The target is a phage protein from Enterobacteriaceae.

Target sequence: MDNLADYVNAIKNGKNVICIEELWNRDDLAEVEISHMTWHHDSGVVISCICENELVQPLSDICPECCIKWGIVDAAGRDIRPREKTFRSKCQESYWLKMNR

Starting minibinder sequence: MRREEIPMSGFRLVRILRKHFPELRDPRLSQEEKERKAEEIIDRLEREGNFPKLRKIFGRLLSPNQRIVDFIFEGDEVTIIKEEQ

Backbone model:
Amino acid sequence: MDNLADYVNAIKNGKNVICIEELWNRDDLAEVEISHMTWHHDSGVVISCICENELVQPLSDICPECCIKWGIVDAAGRDIRPREKTFRSKCQESYWLKMNR
Amino acid sequence: MRREEIPMSGFRLVRILRKHFPELRDPRLSQEEKERKAEEIIDRLEREGNFPKLRKIFGRLLSPNQRIVDFIFEGDEVTIIKEEQ
Repeated sequence: MDNLADYVNAIKNGKNVICIEELWNRDDLAEVEISHMTWHHDSGVVISCICENELVQPLSDICPECCIKWGIVDAAGRDIRPREKTFRSKCQESYWLKMNR
Repeated sequence: MRREEIPMSGFRLVRILRKHFPELRDPRLSQEEKERKAEEIIDRLEREGNFPKLRKIFGRLLSPNQRIVDFIFEGDEVTIIKEEQ
């Protein structure tokens, strides 16, 4: 059984992964920038991340609110848990990654 | 009659609504609390039949011959249902 956090850490460290898709969009009504990134891991696992951030962020904002959703697109026959994880700030994401080493 | 769906995150919904509802700008609220309050605000507007306010808030998502007919909340996402009159 694999931990999703290990794949996310591999992506963050640039180890054994390659980005196969990067799409950027804006929601002008919400004033949010949206990215959709997809990575292929050497194991064959495919992982996606959808990130939503406010268009203008004050530099003094230590941990701005956002929406970060990690998901398994293709598990490549592996049992990976969890299959999806959502964070409402980069601080929440960082804490989760630290606690799941 | 044709129905169209506009999916969005609760994060985006809160950012749209905060322009019109000061309670969503309260720094004491967590993002999760703001998302719950946003759902409550939408439920109230629908219950009260305040369609002029809904058009004011979301009208950039609508053609002149379209109206919002529902909001479907599931987890941290909302789907806005619109249709032609």

All structures and effects on binding described here are computed rather than measured.

Does the R15K variant of the binder bind the target more tightly than the starting design?

Prediction: Yes, it binds more tightly. In the binder's first helix, Arg15 lies against target Ala30 and forms a salt bridge with Glu54. Lysine keeps both contacts, gives up a hydrogen bond to the Ala30 backbone and gains a bridge to target Glu65, while binder Arg18 also pairs with Glu54. The benefit may come from the smaller side chain's fit as much as from charge. This variant becomes the current lead.

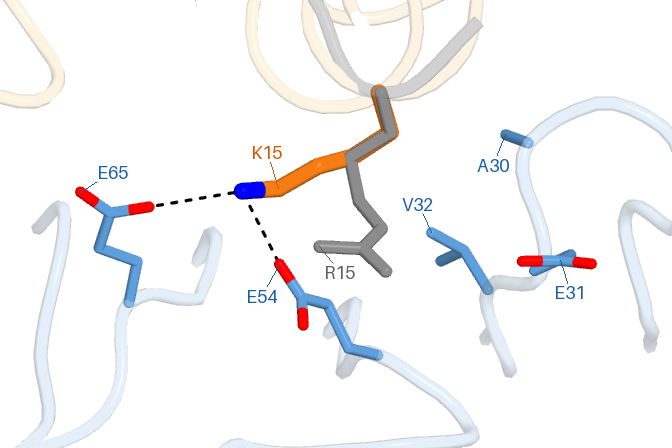
R15K, with the old side chain in gray, the new one in orange, and target Ala30, Glu31, Val32, Glu54 and Glu65 in blue. Here and below, any dashes link polar atoms that lie close in one sampled model; only those that persist from model to model count as bonds in the text.

Which better describes the E32W variant: a stronger binder than the current lead, or a weaker one?

Prediction: Neither; it binds about equally well. In the binder's second helix, tryptophan rests against target Arg88 just as glutamate does. Binder Phe11 and Asp76 also reach Arg88, without evident benefit. Glu32 stays.

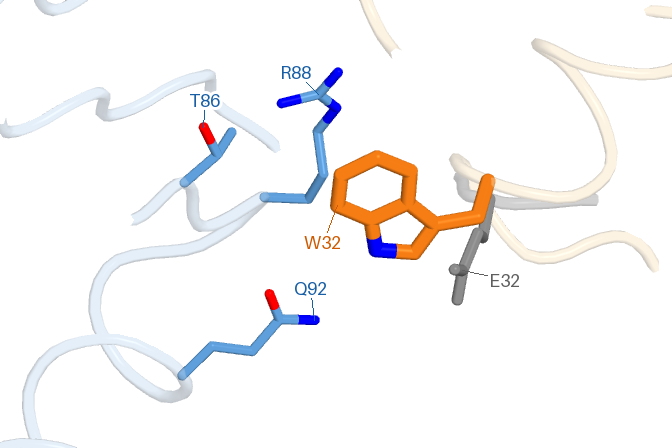
E32W beside target Thr86, Arg88 and Gln92.

How would you describe the impact of E77D on binding?

Prediction: Negligible, most likely. The shorter acid in the binder's third strand preserves the salt bridge to target Lys69, which suggests that either length serves. Neighboring binder Asp76 gains a bridge to target Arg88, but the substitution is not kept.

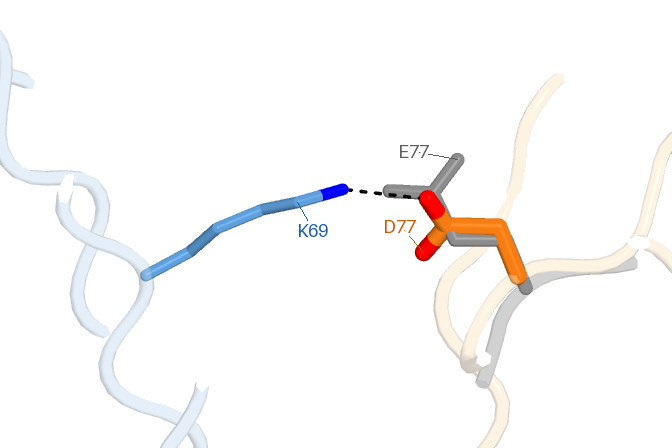
E77D beside target Lys69.

Does the variant combining K19R, Q31D and E32W bind more tightly than the current lead?

Prediction: No; binding is weaker. Binder position 19 trades a hydrogen bond to the backbone of target Leu29 for a salt bridge with target Glu31, and Trp32 makes no lasting contact. Binder Asp31 still touches target Arg88 but brings a negative charge close to target Glu65. That repulsion is a plausible cause, though the three effects cannot be separated. None is carried forward.

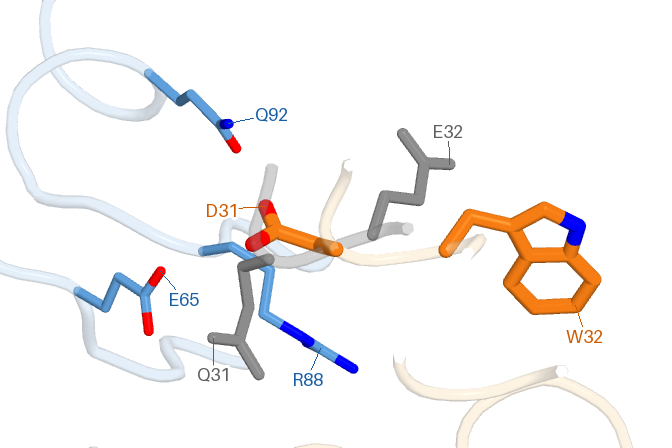
Q31D and E32W with target Glu65, Arg88 and Gln92.

Is the variant with F11W, K15R and Q31R a stronger binder than the current lead, or a weaker one?

Prediction: A weaker one. Binder Phe11 nestles among target Val32, Glu52, Glu65, Cys66 and Cys67. Tryptophan leaves Cys67, reaches Asn53 and Glu54, and hydrogen-bonds to Glu65. Binder Arg31 gains backbone hydrogen bonds but puts a positive charge beside target Arg88, and binder Arg18 and Lys34 lose their salt bridges. Undoing the helpful R15K probably contributes too. The lead stands.

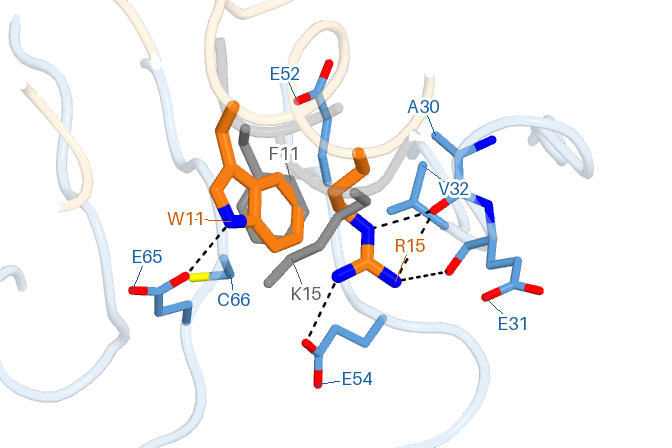
F11W and K15R among target Ala30, Val32, Glu52, Glu54, Glu65 and Cys66.

What impact does I72E have on binding?

Prediction: Little or none, most likely. Position 72 lies in the binder's second strand, where neither isoleucine nor glutamate keeps in contact with the target. The lead retains Ile72.

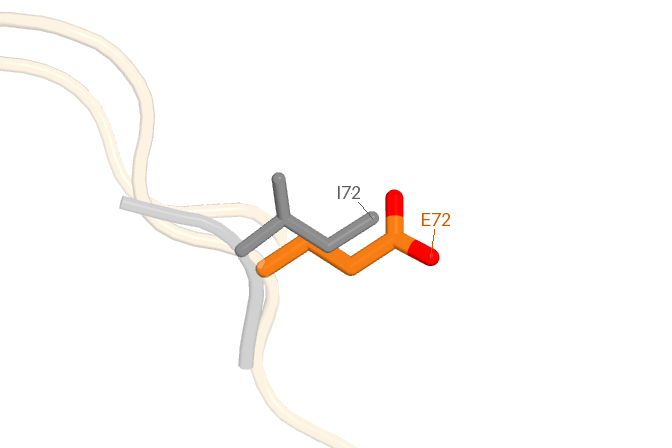
I72E, with no target residue near enough to be drawn.

Does the F58Y variant hold the target more tightly than the current lead?

Prediction: No; binding is far weaker. Either ring, in the binder's third helix, only grazes target Leu29. Binder Arg60 loses its contact with Leu29, while binder Gln31 gains a hydrogen bond to the backbone of target Cys66. These shifts hardly explain so large a loss; perhaps the added hydroxyl is poorly accommodated within the binder. Phe58 stays.

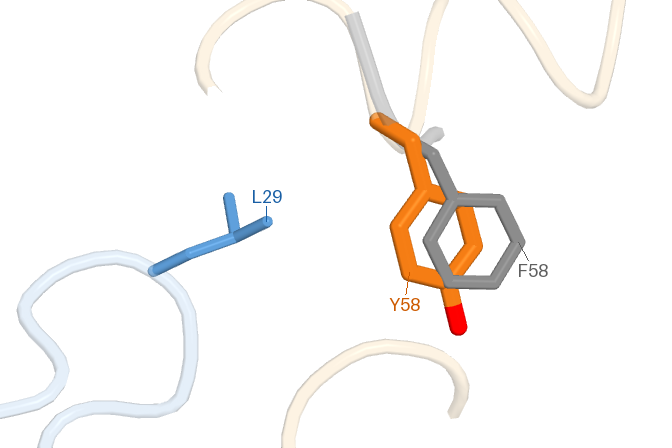
F58Y near target Leu29.

Which better describes the L61F variant: stronger than the current lead, or weaker?

Prediction: A much weaker binder. Leucine and phenylalanine both press against target Leu29 from the third helix, so the contacts alone offer no explanation. The larger, flatter ring may fit this hydrophobic spot badly. Leu61 is retained.

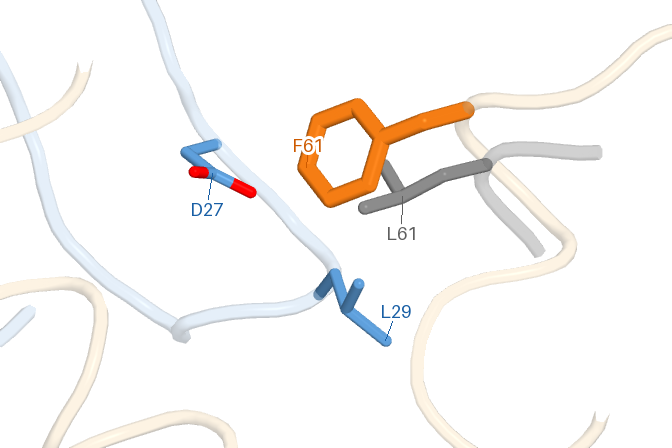
L61F with target Asp27 and Leu29.

How would you describe the effect of R12P on binding?

Prediction: Strongly negative, most likely. Binder Arg12 forms salt bridges with target Asp27 and Glu52 and lies along Ala30, Val32 and Ile34. With proline, the binder cannot be placed reliably on the target. Proline removes both charge and reach, and may also distort the first helix because it lacks a backbone amide hydrogen. Arg12 stays.

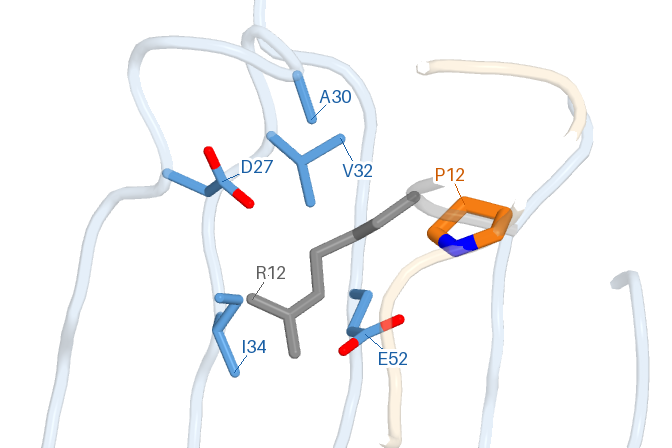
R12P laid onto the earlier design's pose, with target Asp27, Ala30, Val32, Ile34 and Glu52.

Does the Q31L variant bind more tightly than the current lead?

Prediction: Yes, binding is tighter. Like glutamine, leucine in the second helix sits against target Glu65 and Arg88. Since the partners are unchanged, the reason is uncertain, but a compact nonpolar side chain may suit the carbon stems of these oppositely charged residues while repelling neither. Q31L joins R15K in the lead.

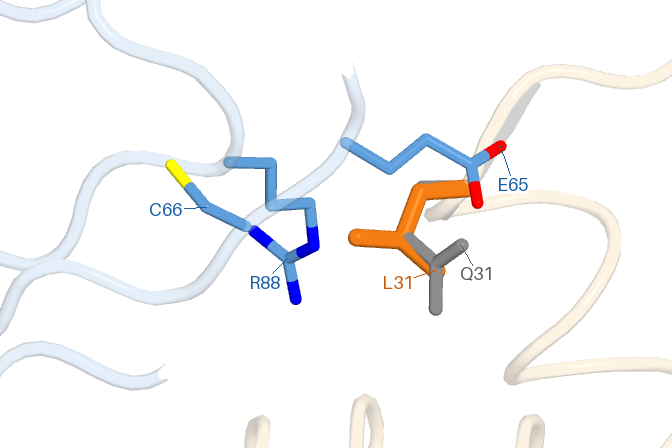
Q31L with target Glu65, Cys66 and Arg88.

Is the L31E variant a stronger or a weaker binder than the current lead?

Prediction: A far weaker one. Glutamate maintains contact with target Arg88, but replaces leucine's packing against target Glu65 with two negative charges close together. Repulsion and the loss of nonpolar surface probably both count. Leu31 stays.

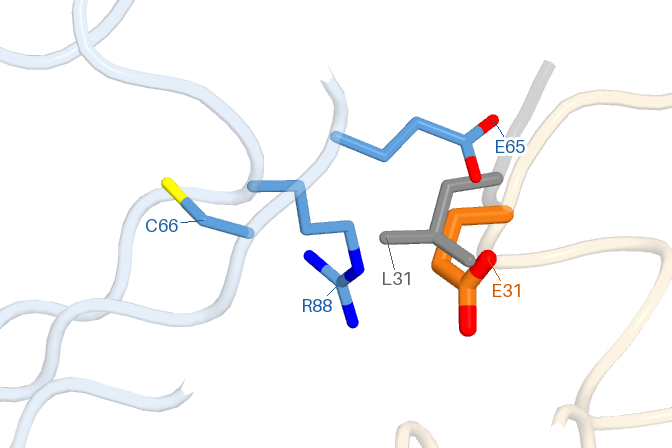
L31E beside target Glu65, Cys66 and Arg88.

How would you describe the impact of K15L on binding?

Prediction: Negligible, most likely. In the current lead, Lys15 touches target Ala30, Val32 and Glu54 and bridges to Glu54 and Glu65. Leucine retains only the packing against Glu54, and binder Phe11 slips away from Val32. The lysine's salt bridges thus appear dispensable, perhaps because burying charges costs about as much as pairing them returns. The lead keeps Lys15.

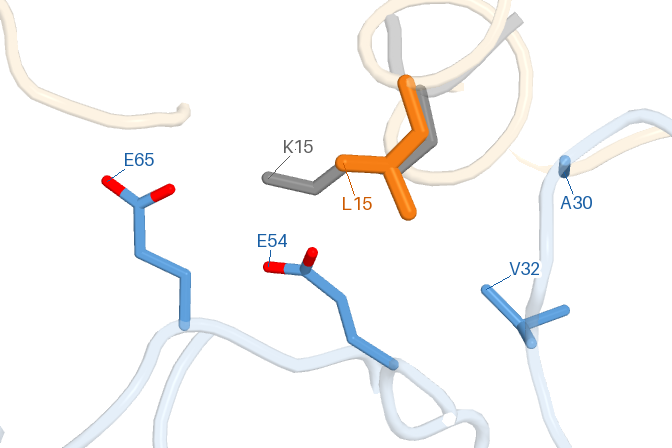
K15L with target Ala30, Val32, Glu54 and Glu65.

Does the variant combining E32L, R60P and E77D bind more tightly than the current lead?

Prediction: Yes, it binds more tightly. Binder Leu32 stays against target Arg88 without glutamate's salt bridge. Pro60 settles onto target Leu29, where arginine only brushes Asp28 and Leu29. Asp77 preserves the bridge to target Lys69, while binder Asp76 switches from Lys69 to Arg88. E77D alone is neutral in the earlier lead, so nonpolar packing at 32 or 60 may be responsible, but neither is isolated. All three enter the lead.

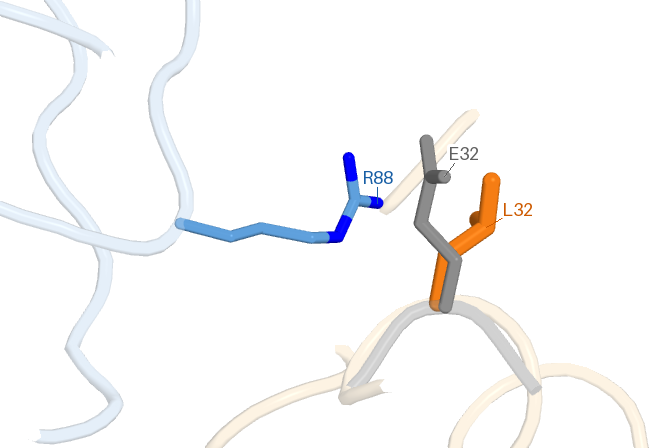
E32L beside target Arg88.

Which better describes the variant with L32S, K34V and P60L: a stronger binder than the current lead, or a weaker one?

Prediction: A much weaker one. The binder's small Ser32 scarcely reaches target Arg88, and Val34 cannot replace lysine's salt bridge to target Glu65. Leu60 still meets target Leu29, and binder Arg18 moves from target Glu54 to Glu65. A loosened second helix could explain the loss, though no single substitution can be blamed. The lead is unchanged.

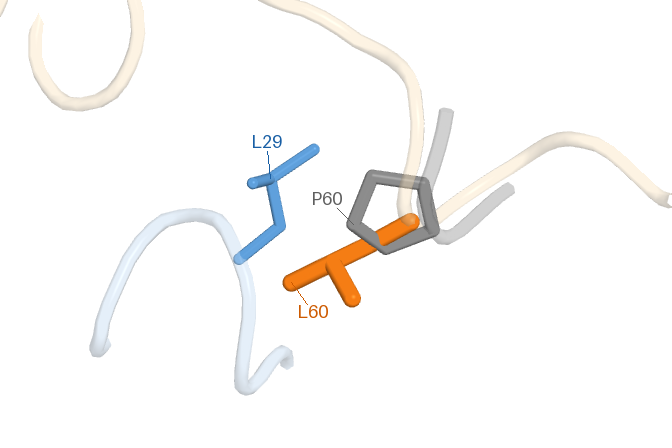
P60L beside target Leu29.

What is the combined impact of S9D, L31F and L32I on binding?

Prediction: Strongly negative, most likely. In the lead, Ser9 in the first strand hydrogen-bonds to target Glu52, and the two leucines cover target Arg88. The variant yields no trustworthy bound arrangement, so its contacts are unknown. Aspartate might repel Glu52, and the reshaped hydrophobic pair might fit poorly. All three are dropped.

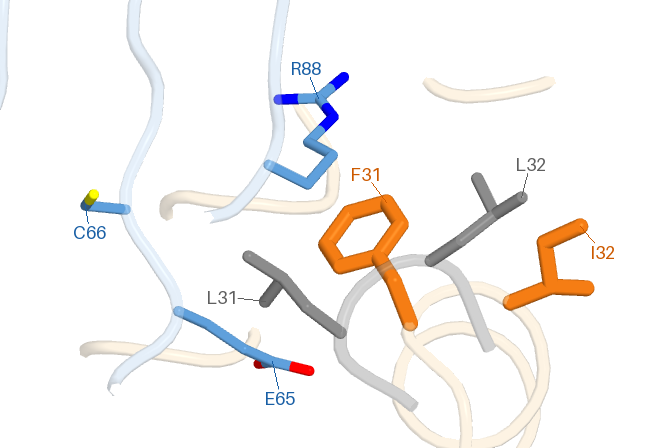
L31F and L32I with target Glu65, Cys66 and Arg88.

Does the variant with K15H, R18Y and L31Q bind more tightly than the current lead?

Prediction: No; binding is far weaker. His15 offers a hydrogen bond to target Glu54 in place of two salt bridges, and Tyr18 loses arginine's bridge to the same residue. Gln31 touches target Arg88 but not Glu65, and binder Arg12 loses its bridge to target Glu52, although Lys19 gains one to target Glu31. Reduced positive charge and the reversal of Q31L may both contribute. The lead stands.

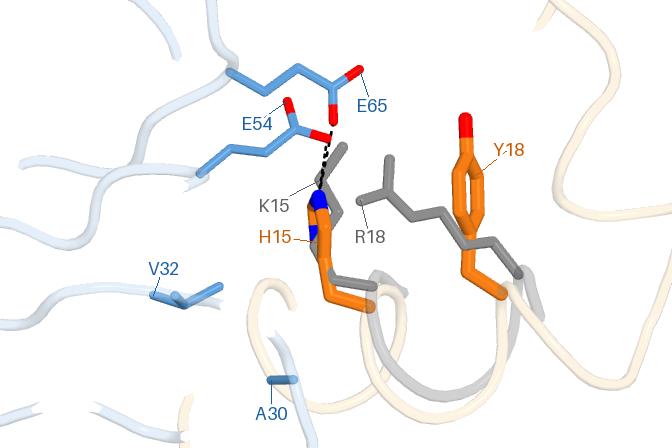
K15H and R18Y with target Ala30, Val32, Glu54 and Glu65.

With L31F alone, is the binder stronger than the current lead, or weaker?

Prediction: Weaker. Phenylalanine meets target Glu65 and Arg88 as leucine does, but neighboring binder Leu32 loses its contact with Arg88. The ring may take up too much room for both side chains to settle. Leu31 remains.

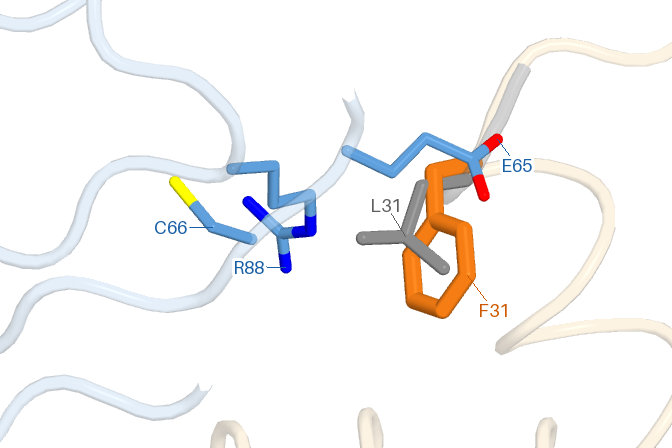
L31F near target Glu65, Cys66 and Arg88.

How would you describe the impact of L31W on binding?

Prediction: Strongly negative, most likely. Tryptophan keeps both of leucine's partners and adds a hydrogen bond to target Glu65. However, binder Lys15 loses its bridge to Glu65, and binder Leu32 and Asp76 both lose hold of target Arg88. This suggests that still more bulk disrupts the surrounding fit further. The substitution is not kept.

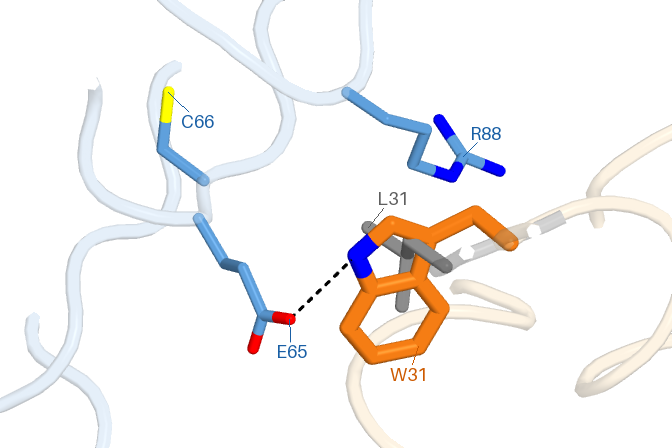
L31W near target Glu65, Cys66 and Arg88.

The best design overall carries R15K, Q31L, E32L, R60P and E77D. It is predicted to bind far better than the starting design, and its interface is modelled with confidence.

Final sequence: MRREEIPMSGFRLVKILRKHFPELRDPRLSLLEKERKAEEIIDRLEREGNFPKLRKIFGPLLSPNQRIVDFIFEGDDVTIIKEEQ

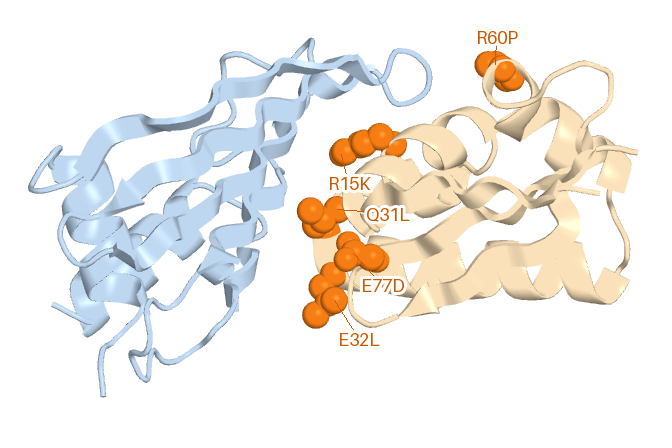
The final complex, with the target in pale blue, the binder in pale orange and the side chains that differ from the start as orange spheres.

Against this target, the predictions favor a first helix that brings an aromatic ring and positive charges to a largely acidic surface. Binder Phe11 packs broadly, Arg12 pairs with target Asp27 and Glu52, and Arg18 pairs with target Glu54, while nearby Ser9 hydrogen-bonds to Glu52. At binder position 15, lysine fares better than arginine, and leucine does about as well as lysine.

Around target Glu65 and Arg88, they favor a medium-sized nonpolar side chain at binder position 31, with leucine the best of those tried. The binder's Leu32, Lys34, Glu35 and Asp76 complete that patch, and either acid at position 77 can pair with target Lys69. Target Leu29 is met by the binder's nonpolar Ile16, Pro60 and Leu61.

The predictions argue against proline at binder position 12, glutamate or a large aromatic ring at 31, tyrosine at 58 and phenylalanine at 61. Added hydrogen bonds or salt bridges do not reliably improve predicted binding, and a side chain's fit among its neighbors appears to matter at least as much.